# Nanobody variants against a NusB/RsmB/TIM44 domain-containing protein

Target sequence: MKDFRAISFESIFNSDINFEHTEVVKNKLEDNQLLRCNQLLENTKLNNERIINSIETYSNNWSYARIGKVEKCTLILGISELIMNLTPKKVVISEWVKLTDKHSSQSGAKFVNGILNAVSNEIE

Starting nanobody (numbered sequentially, not by an antibody scheme): EVQLVESGGGLVQPGRSLTLSCAASGFTSGLNNAGWYRQAPGKQRELVAAIINDFTGYADSVKGRFTISRDNAKNSIYLQMNSLRPEDTALYYCAAVQRGSLDGYWGQGTQVTVSS

The predicted pose of the binder on its target:
């Protein structure tokens, strides 16, 4: 079942993390899930520098350039959703970790979980 | 029942200004995630301006000309549109997301026509 997180992930992944390619989202603006998707993508654009800095800060000995594409997308969108503060932090982290596990690996999911938890502690 | 009602649209000449209002009712957490969208004839609906908690964002085509603002006491958001151009002609929609809900809400739209 696709929701706004899956659609946002597909949009950013297919655009090679280029926020100006949102064709799928724009074509379905009347859908309430697509409204959530559009707001998530816009927040991601607005807070891009802050989001990337957070990833770099909490990835320890792992450079941003070495992070896999799936993990980059889910970290970027997951941090963006945490910043929006619409959905409880534990739900946000759980959903993006599940999406990482589905599209990448269990070790990728653990990596994303660690970073999203660290970031969530900064956001009050 | 959650409702969003736009007002303030009309016919204006290029270079003039117009203020759109969006009054909200039934929101339990205020208008923390809301924005203005527009749809011109034959085009897709596009984001114009958004408030996301403490941040505001604008489409490139309106930066420096349009300003979004919020009045939580009146449960309303506004769009100040300055230096209007014919390409700003569109049906303008207010939209908002309620905290703790997957649902987003749309108003019915207010027409803005910029023509000489």
């Amino acid at each position: 079942m696709k929701d706004f997180r899956a659609i946002s992930f597909e949009s950013i992944f297919n655009s090679d993390i280029n926020f100006e390619h949102t064709e799928v989202v724009k074509n379905k603006l009347e859908d309430n899930q697509l409204l959530r998707c559009n707001q998530l993508l816009e927040n991601t654009k607005l807070n891009n520098e802050r989001i990337i800095n957070s990833i770099e800060t909490y990835s320890n000995n792992w450079s941003y350039a070495r992070i896999g594409k799936v993990e980059k997308c889910t970290l970027i969108l997951g941090i963006s959703e945490l910043i929006m503060n619409l959905t409880p932090k534990k739900v946000v982290i759980s959903e993006w970790v599940k999406l990482t596990d589905k599209h990448s690996s269990q070790s990728g999911a653990k990596f994303v979980n660690g970073i999203l938890n660290a970031v969530s502690n900064e956001i009050e | 029942e959650v409702q969003l009602v736009e007002s303030g649209g009309g016919l204006v000449q290029p270079g003039r200004s117009l203020t759109l209002s969006c009054a909200a009712s039934g929101f339990t957490s205020g208008l923390n995630n809301a924005g203005w969208y527009r749809q011109a004839p034959g085009k897709q609906r596009e984001l114009v301006a958004a408030i996301i908690n403490d941040f505001t964002g604008y489409a490139d085509s309106v930066k420096g000309r349009f300003t979004i603002s919020r009045d939580n006491a009146k449960n309303s958001i506004y769009l100040q549109m300055n230096s209007l151009r014919p390409e700003d002609t569109a049906l303008y929609y207010c939209a908002a997301v309620q905290r703790g809900s997957l649902d987003g809400y749309w108003g019915q739209g207010t027409q803005v026509t910029v023509s000489s």

Every structure and binding outcome here came from computation rather than experiment.

## The binder's loops around target Leu86

In round 1, introducing N33Q+L102E was predicted to lower binding sharply. In the starting design, which remained the baseline, binder Asn33 rested against target Leu86, while binder Leu102 grazed target Asn32, Gln33 and Arg36. The variant could not be placed reliably, and neither mutation could be blamed alone.

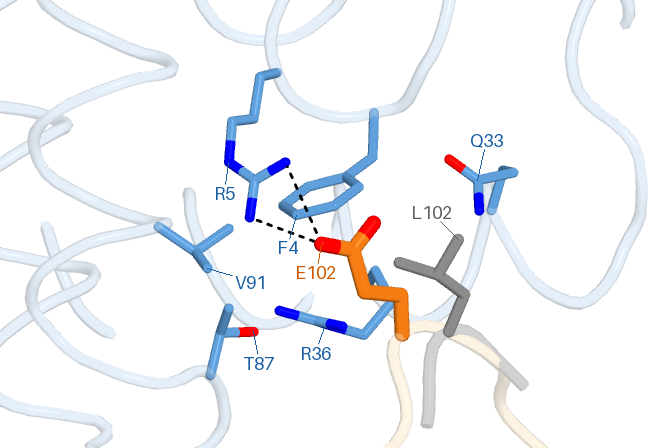
L102E near target Gln33, Arg36 and Thr87, with the old side chain gray, the new one orange and target residues blue. Each close-up shows one of several predicted models, with close polar atoms joined by dashes; a bond that most other predictions lack is treated as absent in the text.

Upon I52W+V97A in round 2, the modelled complex formed far less readily. Binder Ile52 had packed against target Glu42 and Asn43, and binder Val97 against target Leu35, Arg36 and Leu86. No dependable pose emerged, perhaps because tryptophan crowded one patch or alanine underfilled the other.

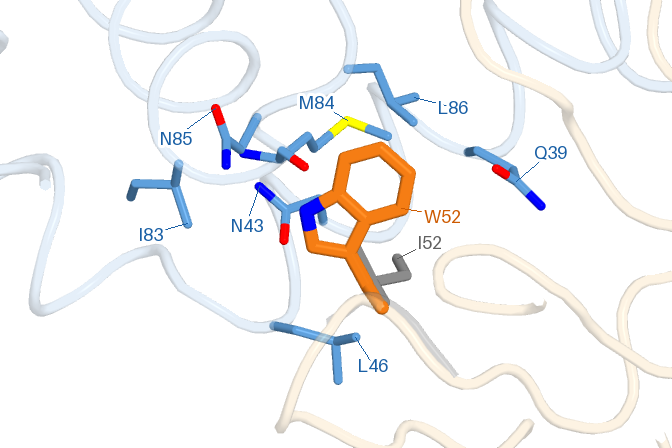
I52W overlaid on the baseline pose, near target Gln39, Asn43 and Met84.

Round 3's R99L+G100F form was predicted to grip the target far less tightly. Binder Arg99 had hydrogen-bonded to the backbone of target Asn85, and binder Gly100 had shared a backbone hydrogen bond with target Leu86. The hydrophobic replacements may have disturbed this pairing, but the modelled structure was too uncertain to tell.

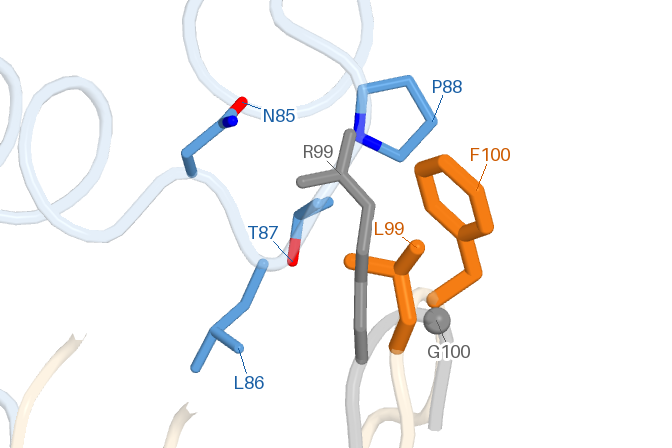
R99L+G100F beside target Asn85 through Pro88.

## CDR3 against target Asn32 and Arg36

With L102G in round 4, binding was expected to increase greatly, and this variant became the baseline. Where leucine had only brushed the surface, the backbone of binder Gly102 hydrogen-bonded to target Arg36. Binder Asn33 also gained a hydrogen bond to target Gln39. Glycine's small size and flexibility probably let the loop settle closer.

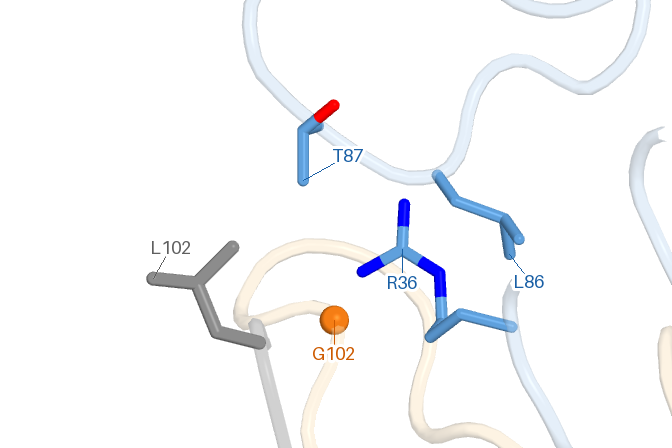
L102G near target Arg36, Leu86 and Thr87, with the old binder overlaid on the new pose.

In round 5's prediction, G104N appeared to compromise binding severely. Binder Gly104 had lightly touched target Asn32 and Leu35, and the variant found no convincing placement. A glycine with little contact can still matter, possibly because a side chain would not fit.

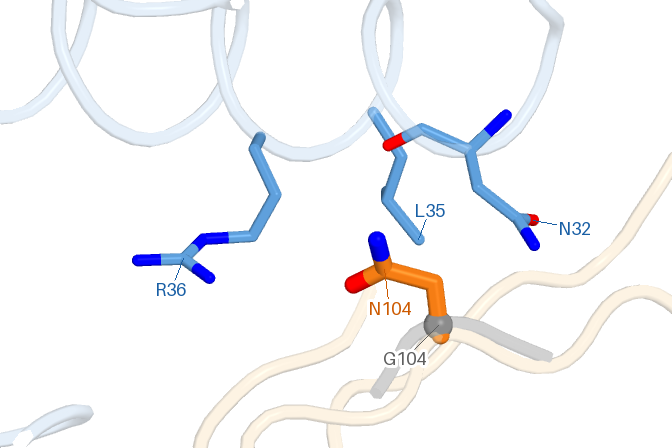
G104N overlaid on the baseline pose, near target Asn32, Leu35 and Arg36.

Introducing G100R+G102L in round 6 lowered predicted binding steeply. Binder position 100 lost its backbone bond to target Leu86, position 102 its bond to target Arg36, and binder Trp106 its bond to target Asn32. Reversing round 4 probably contributed, although arginine's share was not isolated.

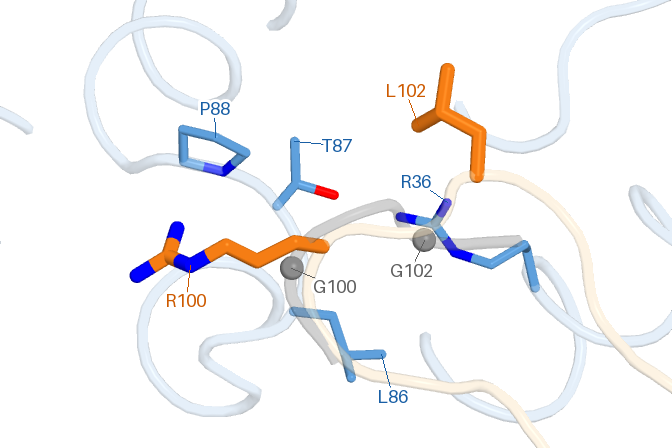
G100R+G102L near target Arg36, Leu86, Thr87 and Pro88.

## The margins of CDR2 and CDR3

Upon Y58N in round 7, the modelled complex formed about as readily, and the baseline stayed. The binder's tyrosine had skimmed target Glu42, and asparagine skimmed both Glu42 and Lys45, suggesting that the ring contributed little.

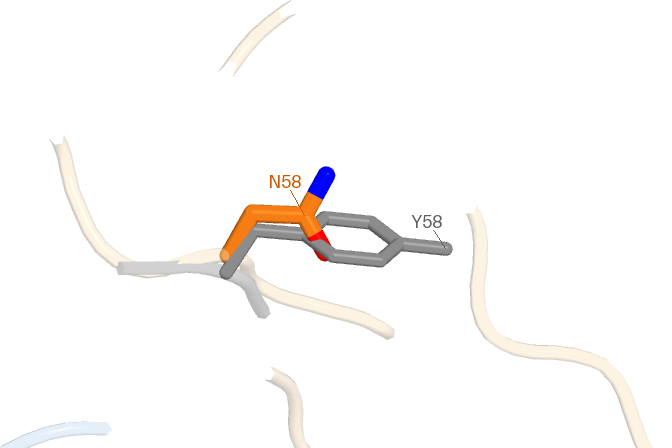
Y58N, with no target residue close enough to draw.

Round 8's Q98E form was predicted to grip about as tightly as the baseline and was not kept. Either side chain made only glancing contact with target Leu86, so the new charge had no evident partner.

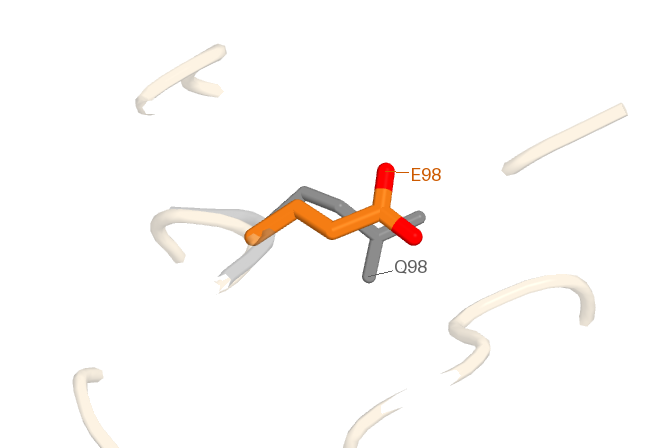
Q98E, with no target residue within drawing range.

With I51Q in round 9, binding was expected to decrease. Binder position 51 lost its faint contact with target Gln39. Binder Asn53 gained hydrogen bonds to the backbones of target Ile83 and Met84, but binder Asn33 and Trp106 lost theirs to target Gln39 and Asn32, respectively. A hydrophobic residue here may support the binder's own shape.

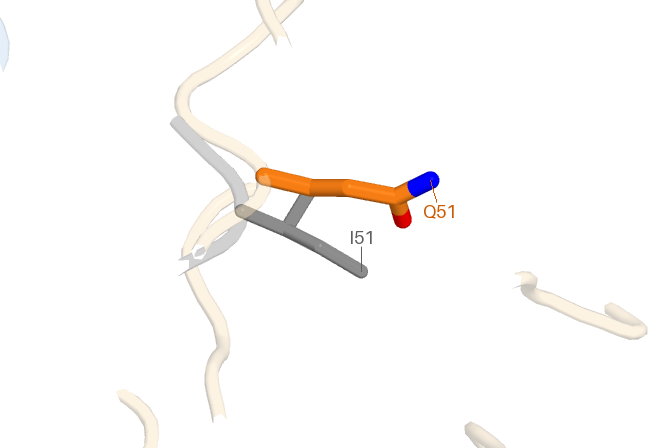
I51Q, shown without target residues because none lay near enough.

In round 10's computation, T56I+G104N appeared to weaken binding greatly. Binder Thr56 had only grazed target Leu46, and binder Gly104 had lain beside target Asn32 and Leu35. No reliable pose remained, and round 5 suggested that G104N was sufficient to explain this.

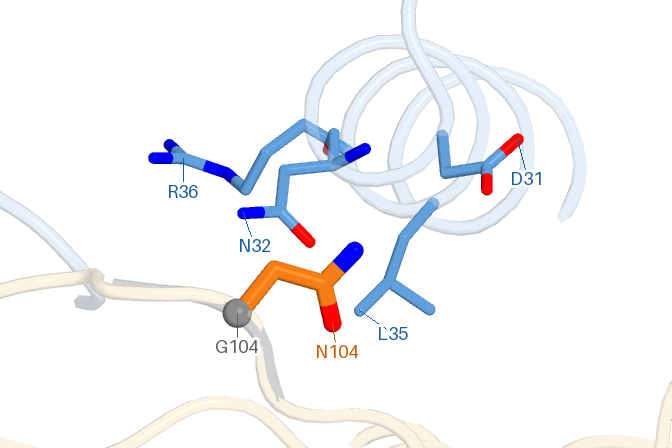
G104N overlaid on the baseline pose, near target Asp31, Asn32, Leu35 and Arg36.

Introducing G100V+S101L in round 11 lowered predicted binding. Binder position 100 lost its backbone bond to target Leu86, while position 101 remained in light contact. Binder Arg99 gained packing against that same leucine, apparently too little to compensate. Valine branches close to the backbone and may have constrained the loop, though its effect was not isolated.

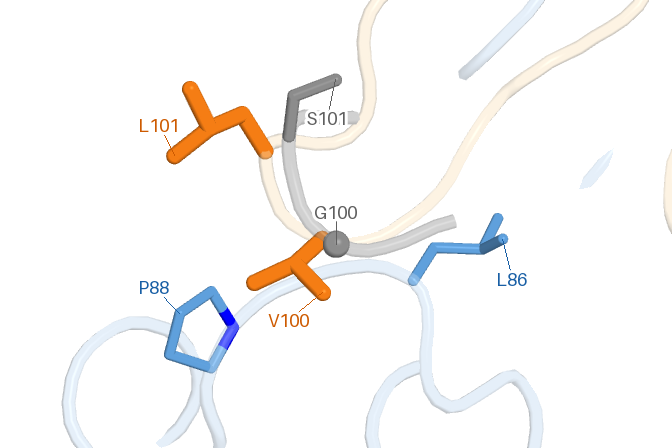
G100V+S101L beside target Leu86 and Pro88.

Upon T56W in round 12, the complex was computed to form about as readily, leaving the baseline unchanged. Like threonine, tryptophan scarcely reached target Leu46, so its larger surface added no real packing.

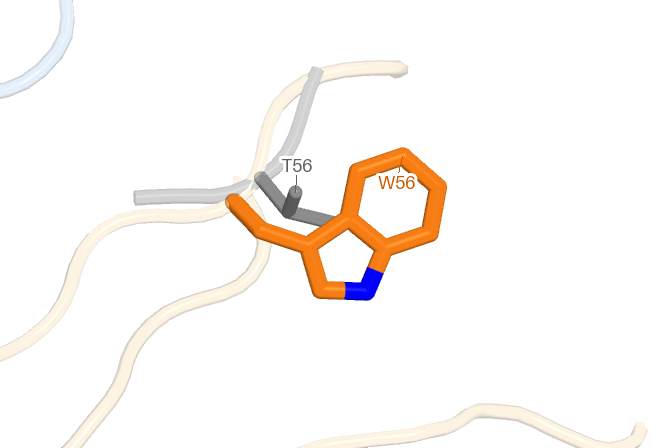
T56W, with no target residue near enough to appear.

Round 13's G104F form was predicted to hold the target far less tightly. Glycine's light contacts with target Asn32 and Leu35 gave way to an uncertain pose. Both a polar and an aromatic replacement had now fared badly, pointing to limited space or a backbone shape that needed glycine.

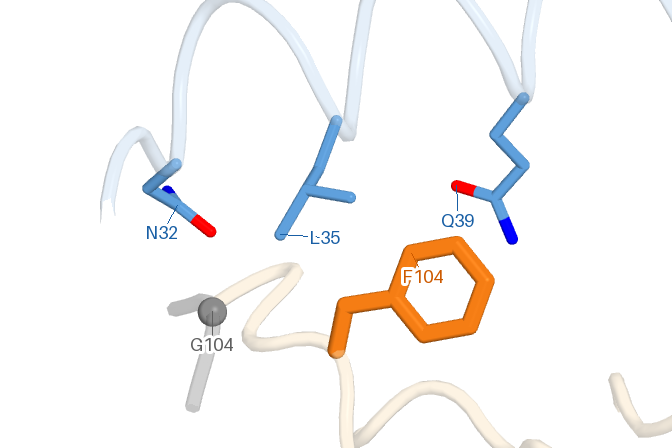
G104F near target Asn32, Leu35 and Gln39.

With Q98L+G104Q in round 14, binding was expected to fall far below the baseline. The variant had no trustworthy placement. Binder Gln98 had merely brushed target Leu86 and had tolerated glutamate, so losing the glycine beside target Asn32 and Leu35 was the likelier cause.

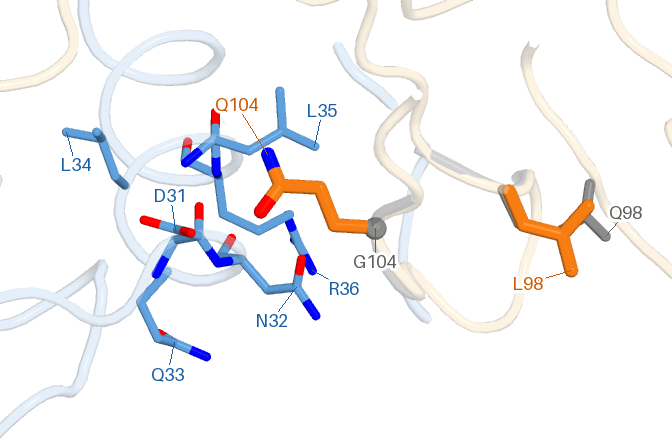
Q98L+G104Q overlaid on the baseline pose, beside target Asp31 through Arg36.

In round 15's prediction, I51V+G100L appeared neutral and was not carried forward. Binder Val51 retained the faint contact with target Gln39 and, unlike glutamine, was hydrophobic. Binder Leu100 preserved the backbone bond to target Leu86, suggesting that this bond mattered more than glycine itself.

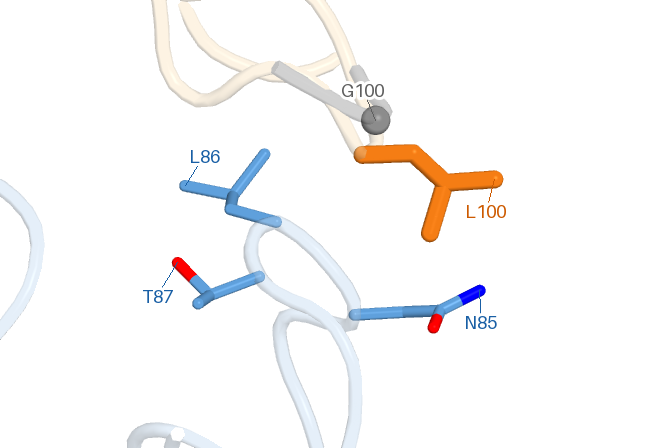
G100L beside target Asn85, Leu86 and Thr87.

## The target helix from Gln39 to Asn47

Introducing F55Q in round 16 raised predicted binding, and it joined L102G in the baseline. Binder Phe55 had leaned on target Asn47, whereas glutamine hydrogen-bonded to it and packed against target Leu46. An amide can both donate and accept hydrogen bonds, which probably suited this partly polar patch.

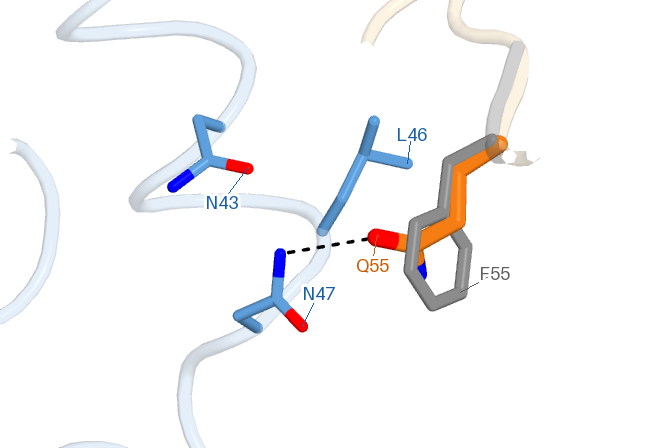
F55Q near target Asn43, Leu46 and Asn47.

Upon V97I+R99K in round 17, the modelled complex formed more readily, and both mutations entered the baseline. Binder Ile97 kept valine's packing against target Leu35, Arg36 and Leu86 and also reached target Gln39. Binder Lys99 lacked arginine's bond to the backbone of target Asn85. Elsewhere, the binder's Tyr37 and Ala34 backbone gained hydrogen bonds to target Gln39, and binder Asn53 bonded to the backbone of target Met84. Isoleucine's extra carbon may have improved the fit, but neither mutation was tested alone.

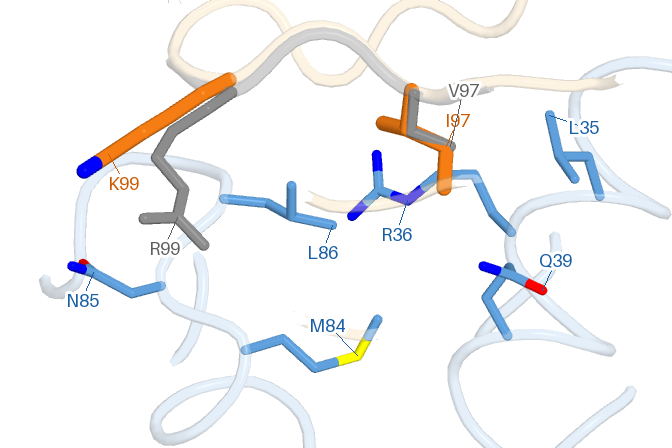
V97I+R99K near target Leu35, Arg36, Gln39, Asn85 and Leu86.

Round 18's A34I form was predicted to grip about as tightly and was not retained. Binder position 34 bonded to target Gln39 through its backbone with either side chain. Binder Gln55 gained a hydrogen bond to the backbone of target Leu46, without evident benefit.

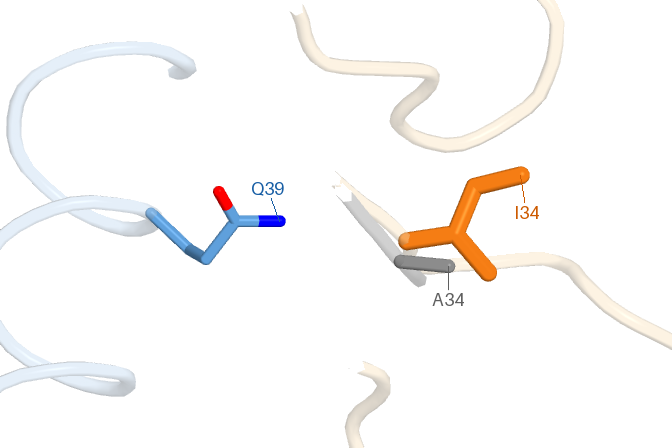
A34I beside target Gln39.

## The whole interface

The best design carried F55Q+V97I+R99K+L102G and was predicted to bind far better than the start, with a confidently modelled interface.

Its sequence: EVQLVESGGGLVQPGRSLTLSCAASGFTSGLNNAGWYRQAPGKQRELVAAIINDQTGYADSVKGRFTISRDNAKNSIYLQMNSLRPEDTALYYCAAIQKGSGDGYWGQGTQVTVSS

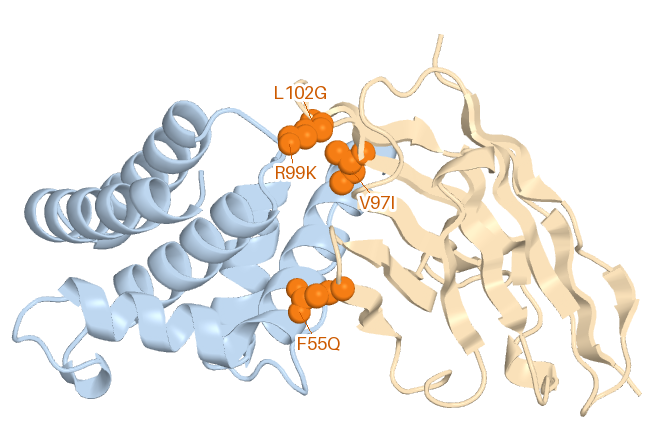
The final complex, with the target pale blue, the binder pale orange and side chains that differ from the start as orange spheres.

The predictions favored hydrophobic cover for target Leu35, supplied by binder Tyr37, Ala95, Ile97 and Trp106, with Ile97 also reaching target Leu86. Isoleucine at binder position 97 was tested only alongside Lys99. Binder Ile52 packed farther along the helix, against target Gln39, Glu42 and Asn43.

Around that packing, they favored polar partners: binder Asn33, Tyr37 and the Ala34 backbone for target Gln39, and binder Gln55 for target Asn47. Binder Arg45 and Asp60 formed salt bridges with target Asp31 and Lys45, respectively, although neither was varied.

In CDR3, the predictions favored glycine at binder positions 102 and 104, whose backbones bonded to target Arg36 and Asn32, and a residue at 100 that preserved the backbone bond to target Leu86. Single mutations at binder positions 34, 56, 58 and 98 made little difference. The changes to avoid were adding a side chain at binder position 104, restoring leucine at 102 and replacing the hydrophobic residue at 51 with glutamine.